Q: The target is a DUF4252 domain-containing protein from Flavobacteriaceae, possibly just one domain of it. Its sequence: MLKKILFTGFILLFISCGSSVESFYDAHKNDTNVTAVQVPKFMYSLLGNLSPEMNELIGNVSDIRYMNLPSSSSLRNQQINTEIDKITKSGYSDVFRKNNDNTRSLLSVKEQGNTIKQIILHNSNGSNNSLLYLKGNFDADKIRKMAETDDFSKFSNALDQKY

The starting design is a 79-residue minibinder: SNEEEKERLRIAIAILKKTLEIVNKFIAVAEAEEKKEENKPDPDQDDLEVIRDFLKVLFQIKAKVETRLKDAQDALAAQ

Predicted complex (target, then binder):
């Protein structure tokens, strides 16, 4: 009896060690001074109606979450960094990572075939963390083509005015 | 800097531009919903507050993505 209970409890502890942005969000959204926002589901269908060409580009976005997590101590900051690293170790590729002392700038993506399924943007400055998470189906070939040409020339004049 | 680092920065810029485009479109949707509610005969002030709070968060997201995009563009230009 007792051995079965201990074994069952031990298994449950291992199951709870899974890492995802959704689990991180749920675990921290009610922490003191944390801002946690998820885009409501109905907003995605409204977006498709506003811009038909946007339907191909963004119509495949299924989840957007933003968190702002204050770090009141270096231990808290290290905990957040470690938890996010644990998420990105499982199937993500770091596109850009710059780590200094207590600061971080991280852009990481999870791919499946020719599709980017998840995008994580994490920034930390030692006193604050921000996390932006996009889940969907983003065409990796279009993104690579944009990066390789570095030339959005068909519409670049408008972009140059803005940047 | 090396050609590998430049390529990583170009990919990062492309992703950040796409993310900014997505955020801007959600701002447009939220602004349209705000205007729609404001134009009702009896606007629901709780709904307006929710929409306006969401817009504040979207603008915070926009600013952070713009900063990261500028940083990546500056880093690439310094190569």
């Amino acid at each position: 009896m007792l051995k079965k209970i201990l074994f069952t409890g031990f298994i449950l502890l291992f199951i709870s060690c899974g890492s995802s942005v959704e689990s991180f969000y749920d675990a921290h959204k009610n922490d003191t001074n944390v801002t946690a926002v998820q885009v409501p589901k109905f907003m995605y269908s409204l977006l498709g109606n506003l811009s038909p060409e946007m339907n191909e580009l963004i119509g495949n976005v299924s989840d957007i979450r933003y968190m702002n997590l204050p770090s009141s101590s270096s231990l808290r900051n290290q905990q957040i960094n470690t938890e996010i690293d644990k998420i990105t170790k499982s199937g993500y590729s770091d596109v850009f990572r710059k780590n200094n002392d207590n600061t971080r700038s991280l852009l990481s993506v999870k791919e499946q075939g020719n599709t980017i399924k998840q995008i994580i943007l994490h920034n930390s400055n030692g006193s604050n963390n921000s996390l932006l998470y996009l889940k969907g189906n983003f065409d990796a070939d279009k993104i690579r083509k944009m990066a390789e040409t570095d030339d959005f020339s068909k519409f670049s004049n408008a972009l140059d005015q803005k940047y | 800097s090396n050609e590998e680092e430049k390529e990583r920065l170009r990919i990062a810029i492309a992703i950040l531009k796409k993310t900014l485009e997505i955020v801007n479109k959600f701002i447009a949707v939220a602004e349209a919903e705000e205007k729609k509610e404001e134009n009702k005969p009896d606007p629901d002030q709780d709904d307006l507050e929710v929409i306006r709070d969401f817009l504040k968060v979207l603008f915070q997201i926009k600013a952070k993505v713009e900063t990261r995009l500028k940083d990546a563009q500056d880093a690439l230009a310094a190569q």

What is the site like?

A: It is a largely hydrophobic surface of strands, helices and loops, met by the binder's two helices. Every structure and outcome discussed here is computed, not measured.

Q: The first mutant has R68K and A72V in the binder's helix 2. R68 lies against target L121 and N123, while A72 has no steady contact. Would the pair help or hurt?

A: Help greatly, by prediction, making this the current lead. K68 keeps L121 and hydrogen-bonds to target S105, N123 and the L106 backbone, while V72 reaches F96. Either the polar bonds or the added hydrophobic contact could be responsible.

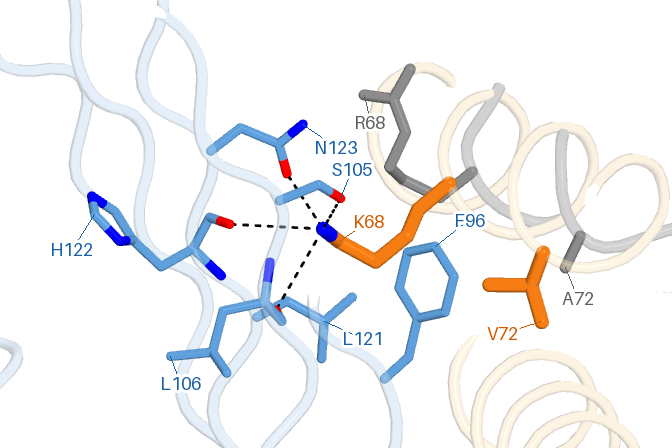
R68K and A72V near target F96, S105, L121 and N123, with old side chains gray, new ones orange and target residues blue. These views use one predicted model apiece and draw its polar contacts as dashes; the description keeps to bonds found in a majority of the models.

Q: In helix 1, A14 rests on target I143, M146 and A147. What's the verdict on A14V?

A: Favourable: predicted binding improves, and V14 joins the current lead. It touches the same residues, so its extra methyl groups probably fill the space more snugly.

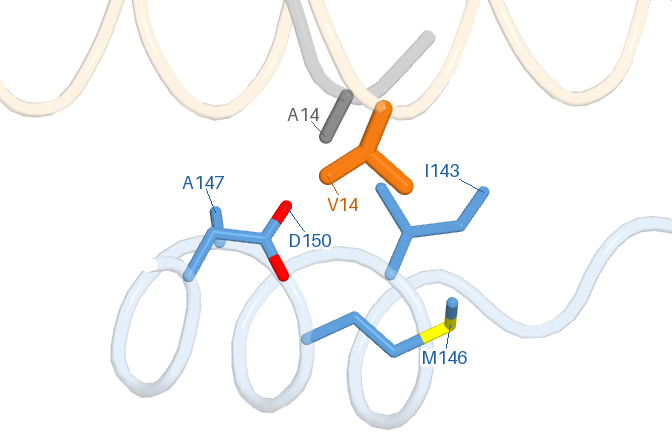
A14V beside target I143, M146 and A147.

Q: Next come L16F and E21R. L16 touches target L107 and L121, and E21 touches L57. Where does this mutant land relative to the current lead?

A: Far below it in the predictions. F16 keeps the same partners, and R21 gains a salt bridge with target E53 and contacts with M54, A158 and L159. However, binder K68 loses its hydrogen bonds to N123 and the L106 backbone. The bulkier F16 may disturb that neighbourhood, but neither mutation is tested alone.

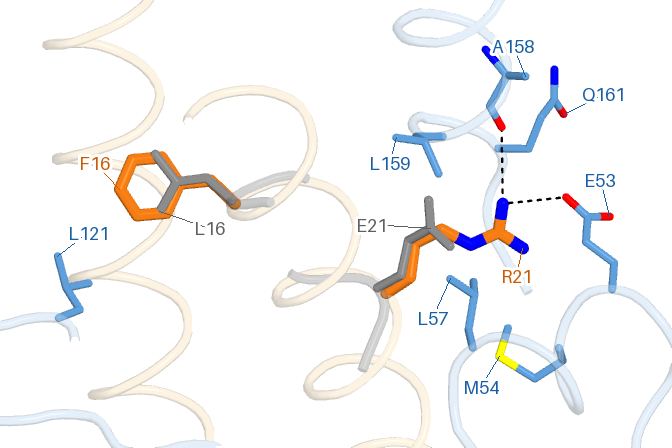
L16F and E21R with target E53, M54, L57, L121 and L159.

Q: V14A and K68R restore two starting residues. V14 sits on target I143, M146 and A147, while K68 hydrogen-bonds around S105 and N123. Is that harmful or helpful to the complex?

A: Very harmful, as modelled, so both are dropped. A14 keeps its partners with less bulk, and R68 retains only the hydrogen bond to S105. Losing valine probably explains some of this, given its earlier benefit, while arginine's share is unclear.

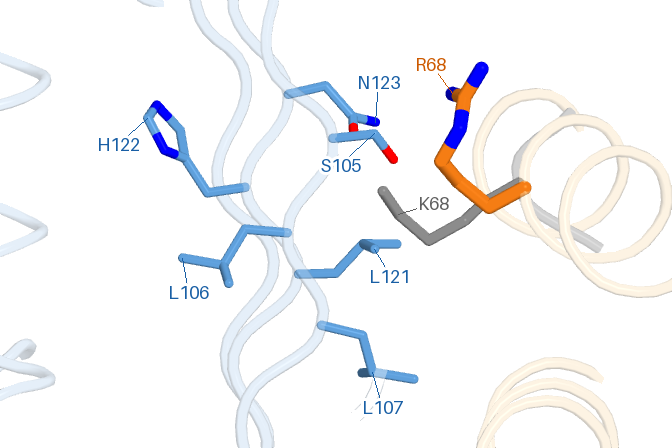
K68R among target S105, L106, L121 and N123.

Q: K18 touches target L57, I143 and M146, and F26 touches V39, M43, Y44, L47 and I64. Do K18I and F26V make the binder stickier?

A: Yes, it is predicted to be stickier, and both enter the current lead. I18 nestles among target M54, L57, I58, F138, I143 and F155, while V26 keeps only V39 and L47. Replacing a charge in such greasy surroundings is a plausible gain, though the smaller residue at 26 may also contribute.

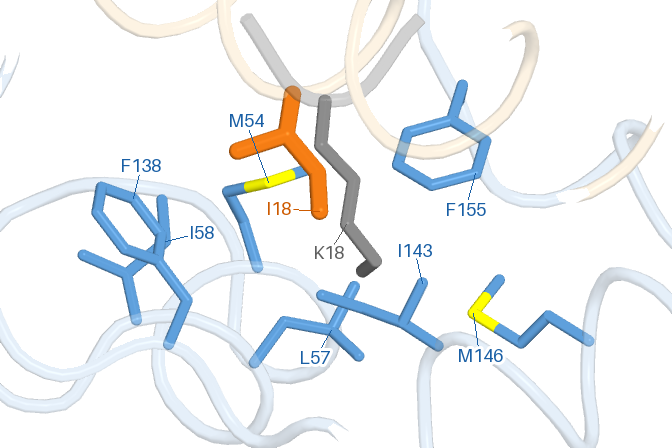
K18I among target M54, L57, I58, F138, I143 and F155.

Q: Now V14I and I18V. V14 touches target I143, M146, A147 and F152, and I18 occupies that greasy pocket. True or false: together they change binding very little.

A: True, by prediction, and the current lead stays. I14 additionally reaches target L159, while V18 loses I143 and F155. Both positions may tolerate a small size change, or the effects may cancel.

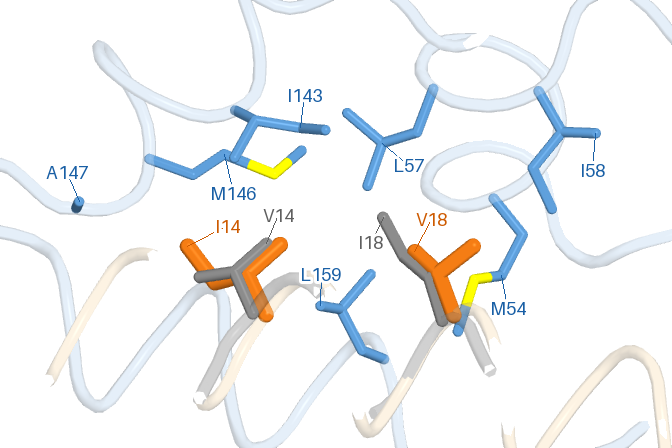
V14I and I18V with target M54, L57, I58, I143, M146 and L159.

Q: K64 lies against target Y66 and S130. Would K64R help or hurt?

A: Neither, really, in the models, so K64 remains. Arginine keeps those contacts and hydrogen-bonds to Y66 and N68. Such bonds may merely replace ones with water.

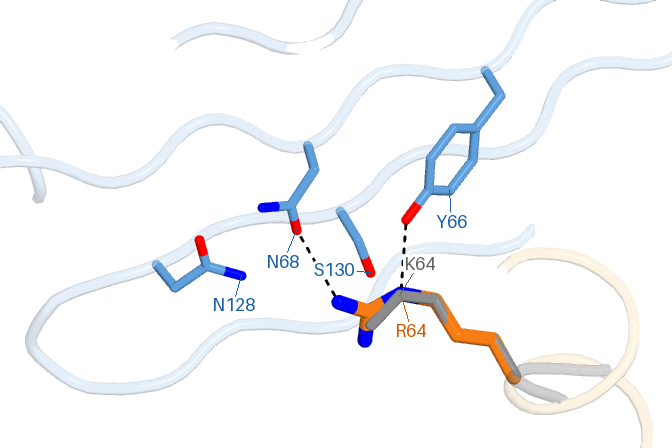
K64R near target Y66, N68 and S130.

Q: L16 touches target L107 and L121, and I18 sits in the pocket by M54 and F138. What's the verdict on L16N with I18R?

A: Strongly unfavourable, with much weaker predicted binding. The binder adopts a different pose, and neither new residue holds a steady contact. Burying polar or charged groups against these hydrophobic patches is probably too costly, though the blame can't be divided.

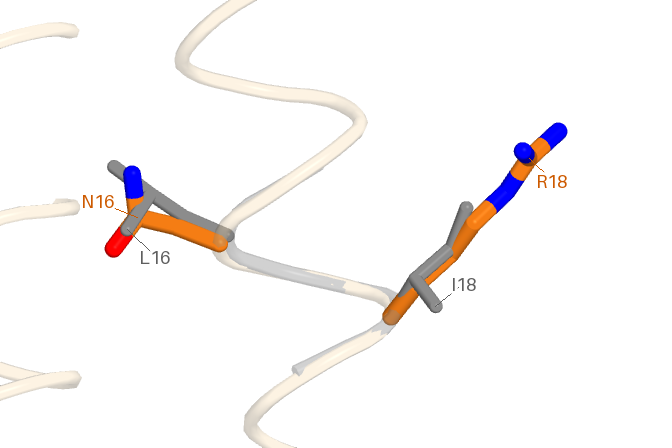
L16N and I18R, with the old binder laid onto the new pose and no target residue close enough to draw.

Q: I13 touches target F152. Where does I13V land relative to the current lead?

A: On par in the predictions, so it isn't kept. Valine still reaches F152, suggesting the extra carbon adds little.

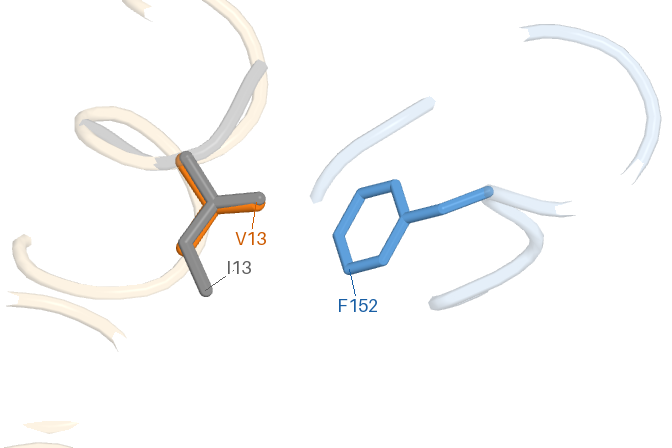
I13V beside target F152.

Q: E7 sits near the like-charged target E148, and F54 covers V37, V39, P40 and M43. Are E7Y and F54L harmful or helpful?

A: Neither; the computed effect is roughly neutral, and neither is adopted. Y7 removes the like-charge pairing and leans on A147 and E148, while L54 loses V37 and V39. A gain could be masking a loss, or both could be minor.

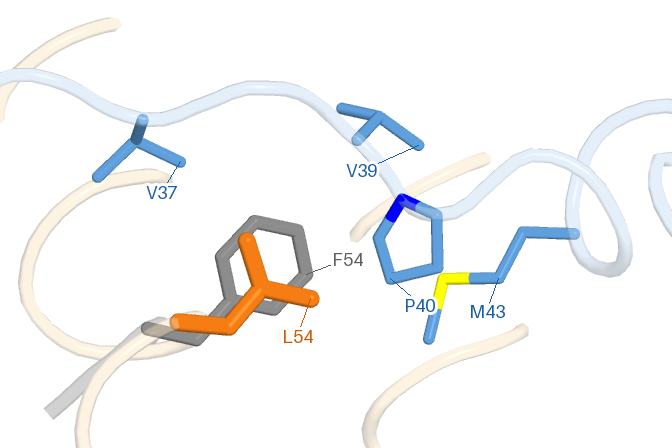
F54L with target V37, V39, P40 and M43.

Q: V65 only grazes target L121 and L132, and D71 only grazes F96. Do V65E and D71M make the binder stickier?

A: No, it is expected to be about equally sticky, so the current lead holds. E65 settles against L121 and L132, and M71 against F96, K98 and S105. The cost of a charge beside leucines might offset the added contact.

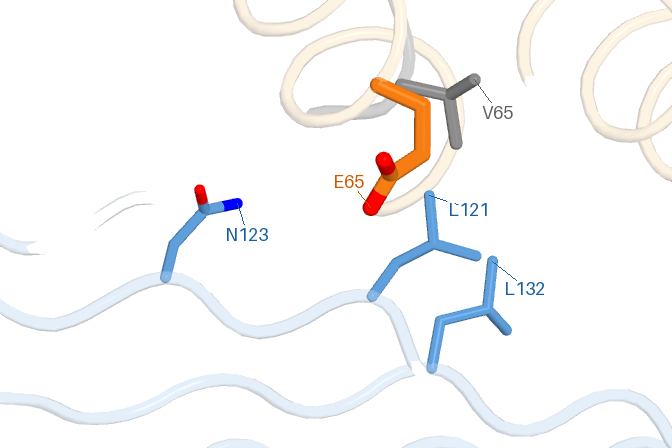
V65E near target L121, N123 and L132.

Q: K68 touches target L121 and hydrogen-bonds to S105, N123 and the backbones of L106 and H122. True or false: K68F changes binding very little.

A: True, as computed, and lysine stays. The ring gives up those bonds but spreads over target F96, S105, L106, L107, L121 and N123. Packing apparently substitutes for them, so the bonds themselves don't look essential.

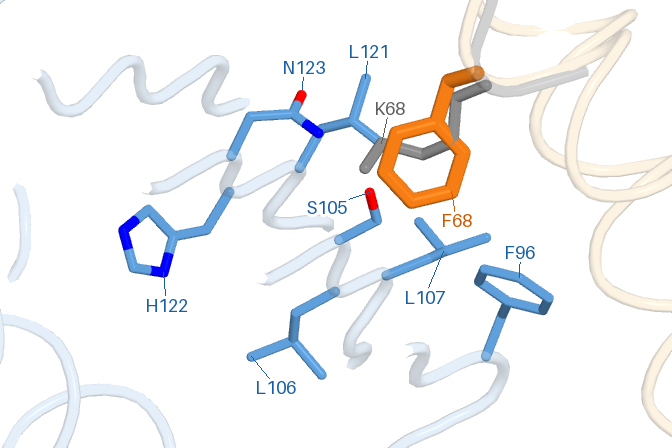
K68F among target F96, S105, L107, L121 and N123.

Q: L20 has no steady contact, while I22 touches target I58, L134 and F138. Would L20V and I22V help or hurt?

A: Neither, according to the predictions, and they aren't carried forward. V20 still has no steady partner, and V22 loses F138 but keeps I58 and L134, which may be enough.

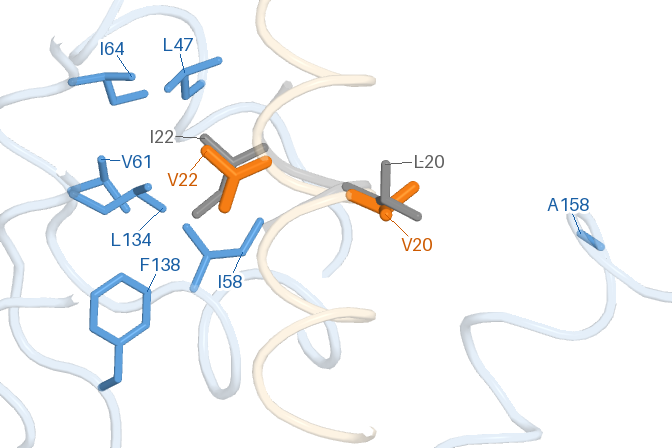
L20V and I22V with target I58, L134 and F138.

Q: I15 rests on target V95, L107 and I119, and E33 on F42. What's the verdict on I15H with E33V?

A: Very unfavourable: modelled binding is far weaker. The pose changes, putting H15 by target L121, H122, N123 and S130, while V33 still touches F42. Histidine probably suits the original hydrophobic patch poorly, although it isn't tested alone.

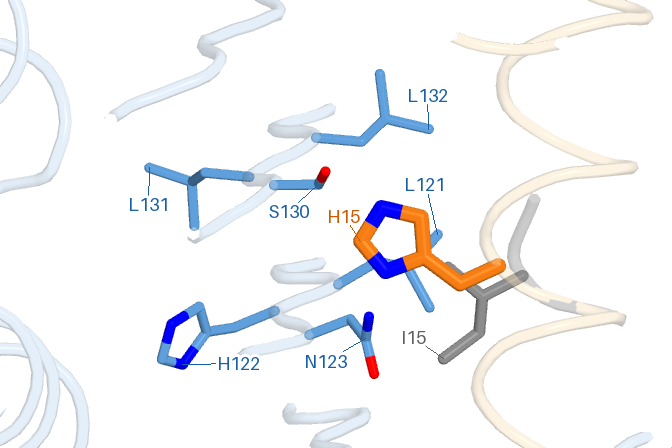
I15H near target L121, H122, N123 and S130, with the old binder laid onto the new pose.

Q: L9 touches target F96, and I15 again starts on V95, L107 and I119. Where does the mutant with L9F and I15E land?

A: Far below the current lead, by prediction. The pose shifts, F9 has no steady contact, and E15 moves to target L121 and N123, hydrogen-bonding to S130. Both polar replacements at 15 leave the patch, which suggests it needs a nonpolar partner, though L9F may also cost something.

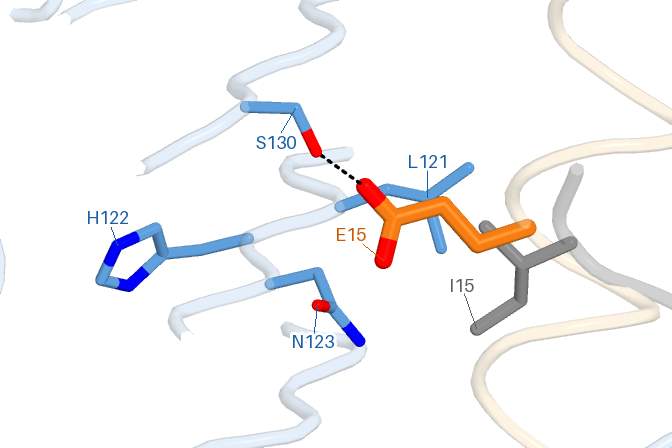
I15E near target L121, N123 and S130, with the old binder laid onto the new pose.

Q: E66, in helix 2, has no steady target contact. Is E66L harmful or helpful?

A: Neither; it is predicted to be roughly neutral and is left out. Leucine finds no steady partner either, which probably explains the indifference.

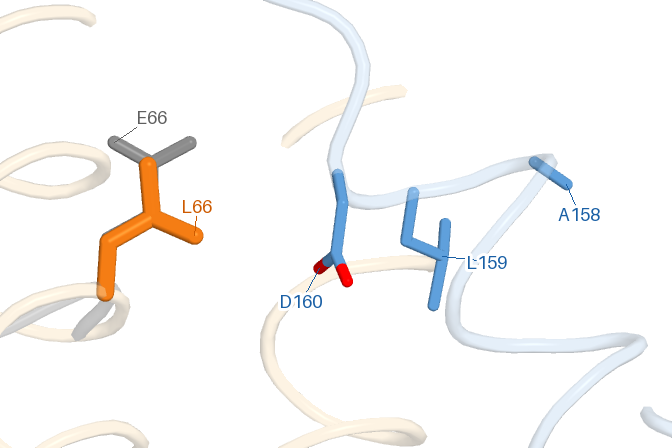
E66L with target A158, L159 and D160.

Q: I18 touches target M54, L57, I58, F138, I143 and F155, while K62 has no steady contact. Do I18F and K62P make the binder stickier?

A: No, about equally sticky in the models, so the current lead stands. F18 trades L57 and F155 for I119, suggesting the pocket can take a ring. P62 has no steady contact. Proline usually destabilises helices, so this result is no assurance about folding.

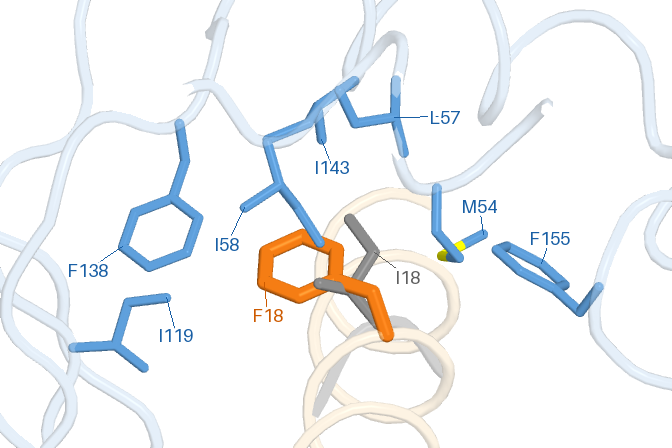
I18F among target M54, I58, I119, F138 and I143.

Q: Which design is best overall?

A: The one carrying A14V, K18I, F26V, R68K and A72V. Its predicted binding is far better than the starting design's, and its interface is modelled with confidence.

Its sequence: SNEEEKERLRIAIVILKITLEIVNKVIAVAEAEEKKEENKPDPDQDDLEVIRDFLKVLFQIKAKVETKLKDVQDALAAQ

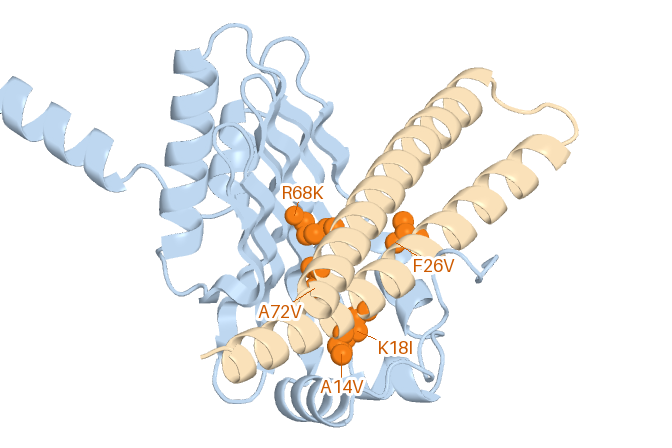
The final complex, with the target pale blue, the binder pale orange and side chains that differ from the start as orange spheres.

Q: So what does this target want from a binder?

A: The predictions favour a hydrophobic face on helix 1. Binder position 14 prefers valine to alanine against target I143, M146 and A147, and isoleucine seems tolerated. Position 18 suits a nonpolar side chain in the pocket around M54, I58 and F138, with isoleucine, valine and phenylalanine faring similarly in their paired mutants. I15 and L16 cover the strand patch around target L107, and modest aliphatic residues serve at 22 and 26.

On helix 2, binder F54, V57 and I61 supply hydrophobic contact, lysine or phenylalanine works at 68, and V72 reaches target F96.

The models argue against polar or charged residues at 15, 16 and 18, and against pairing L16F with E21R, though all of that evidence comes from double mutants. Extra hydrogen bonds at 64 or a hydrophobic residue at 66 bring no predicted gain.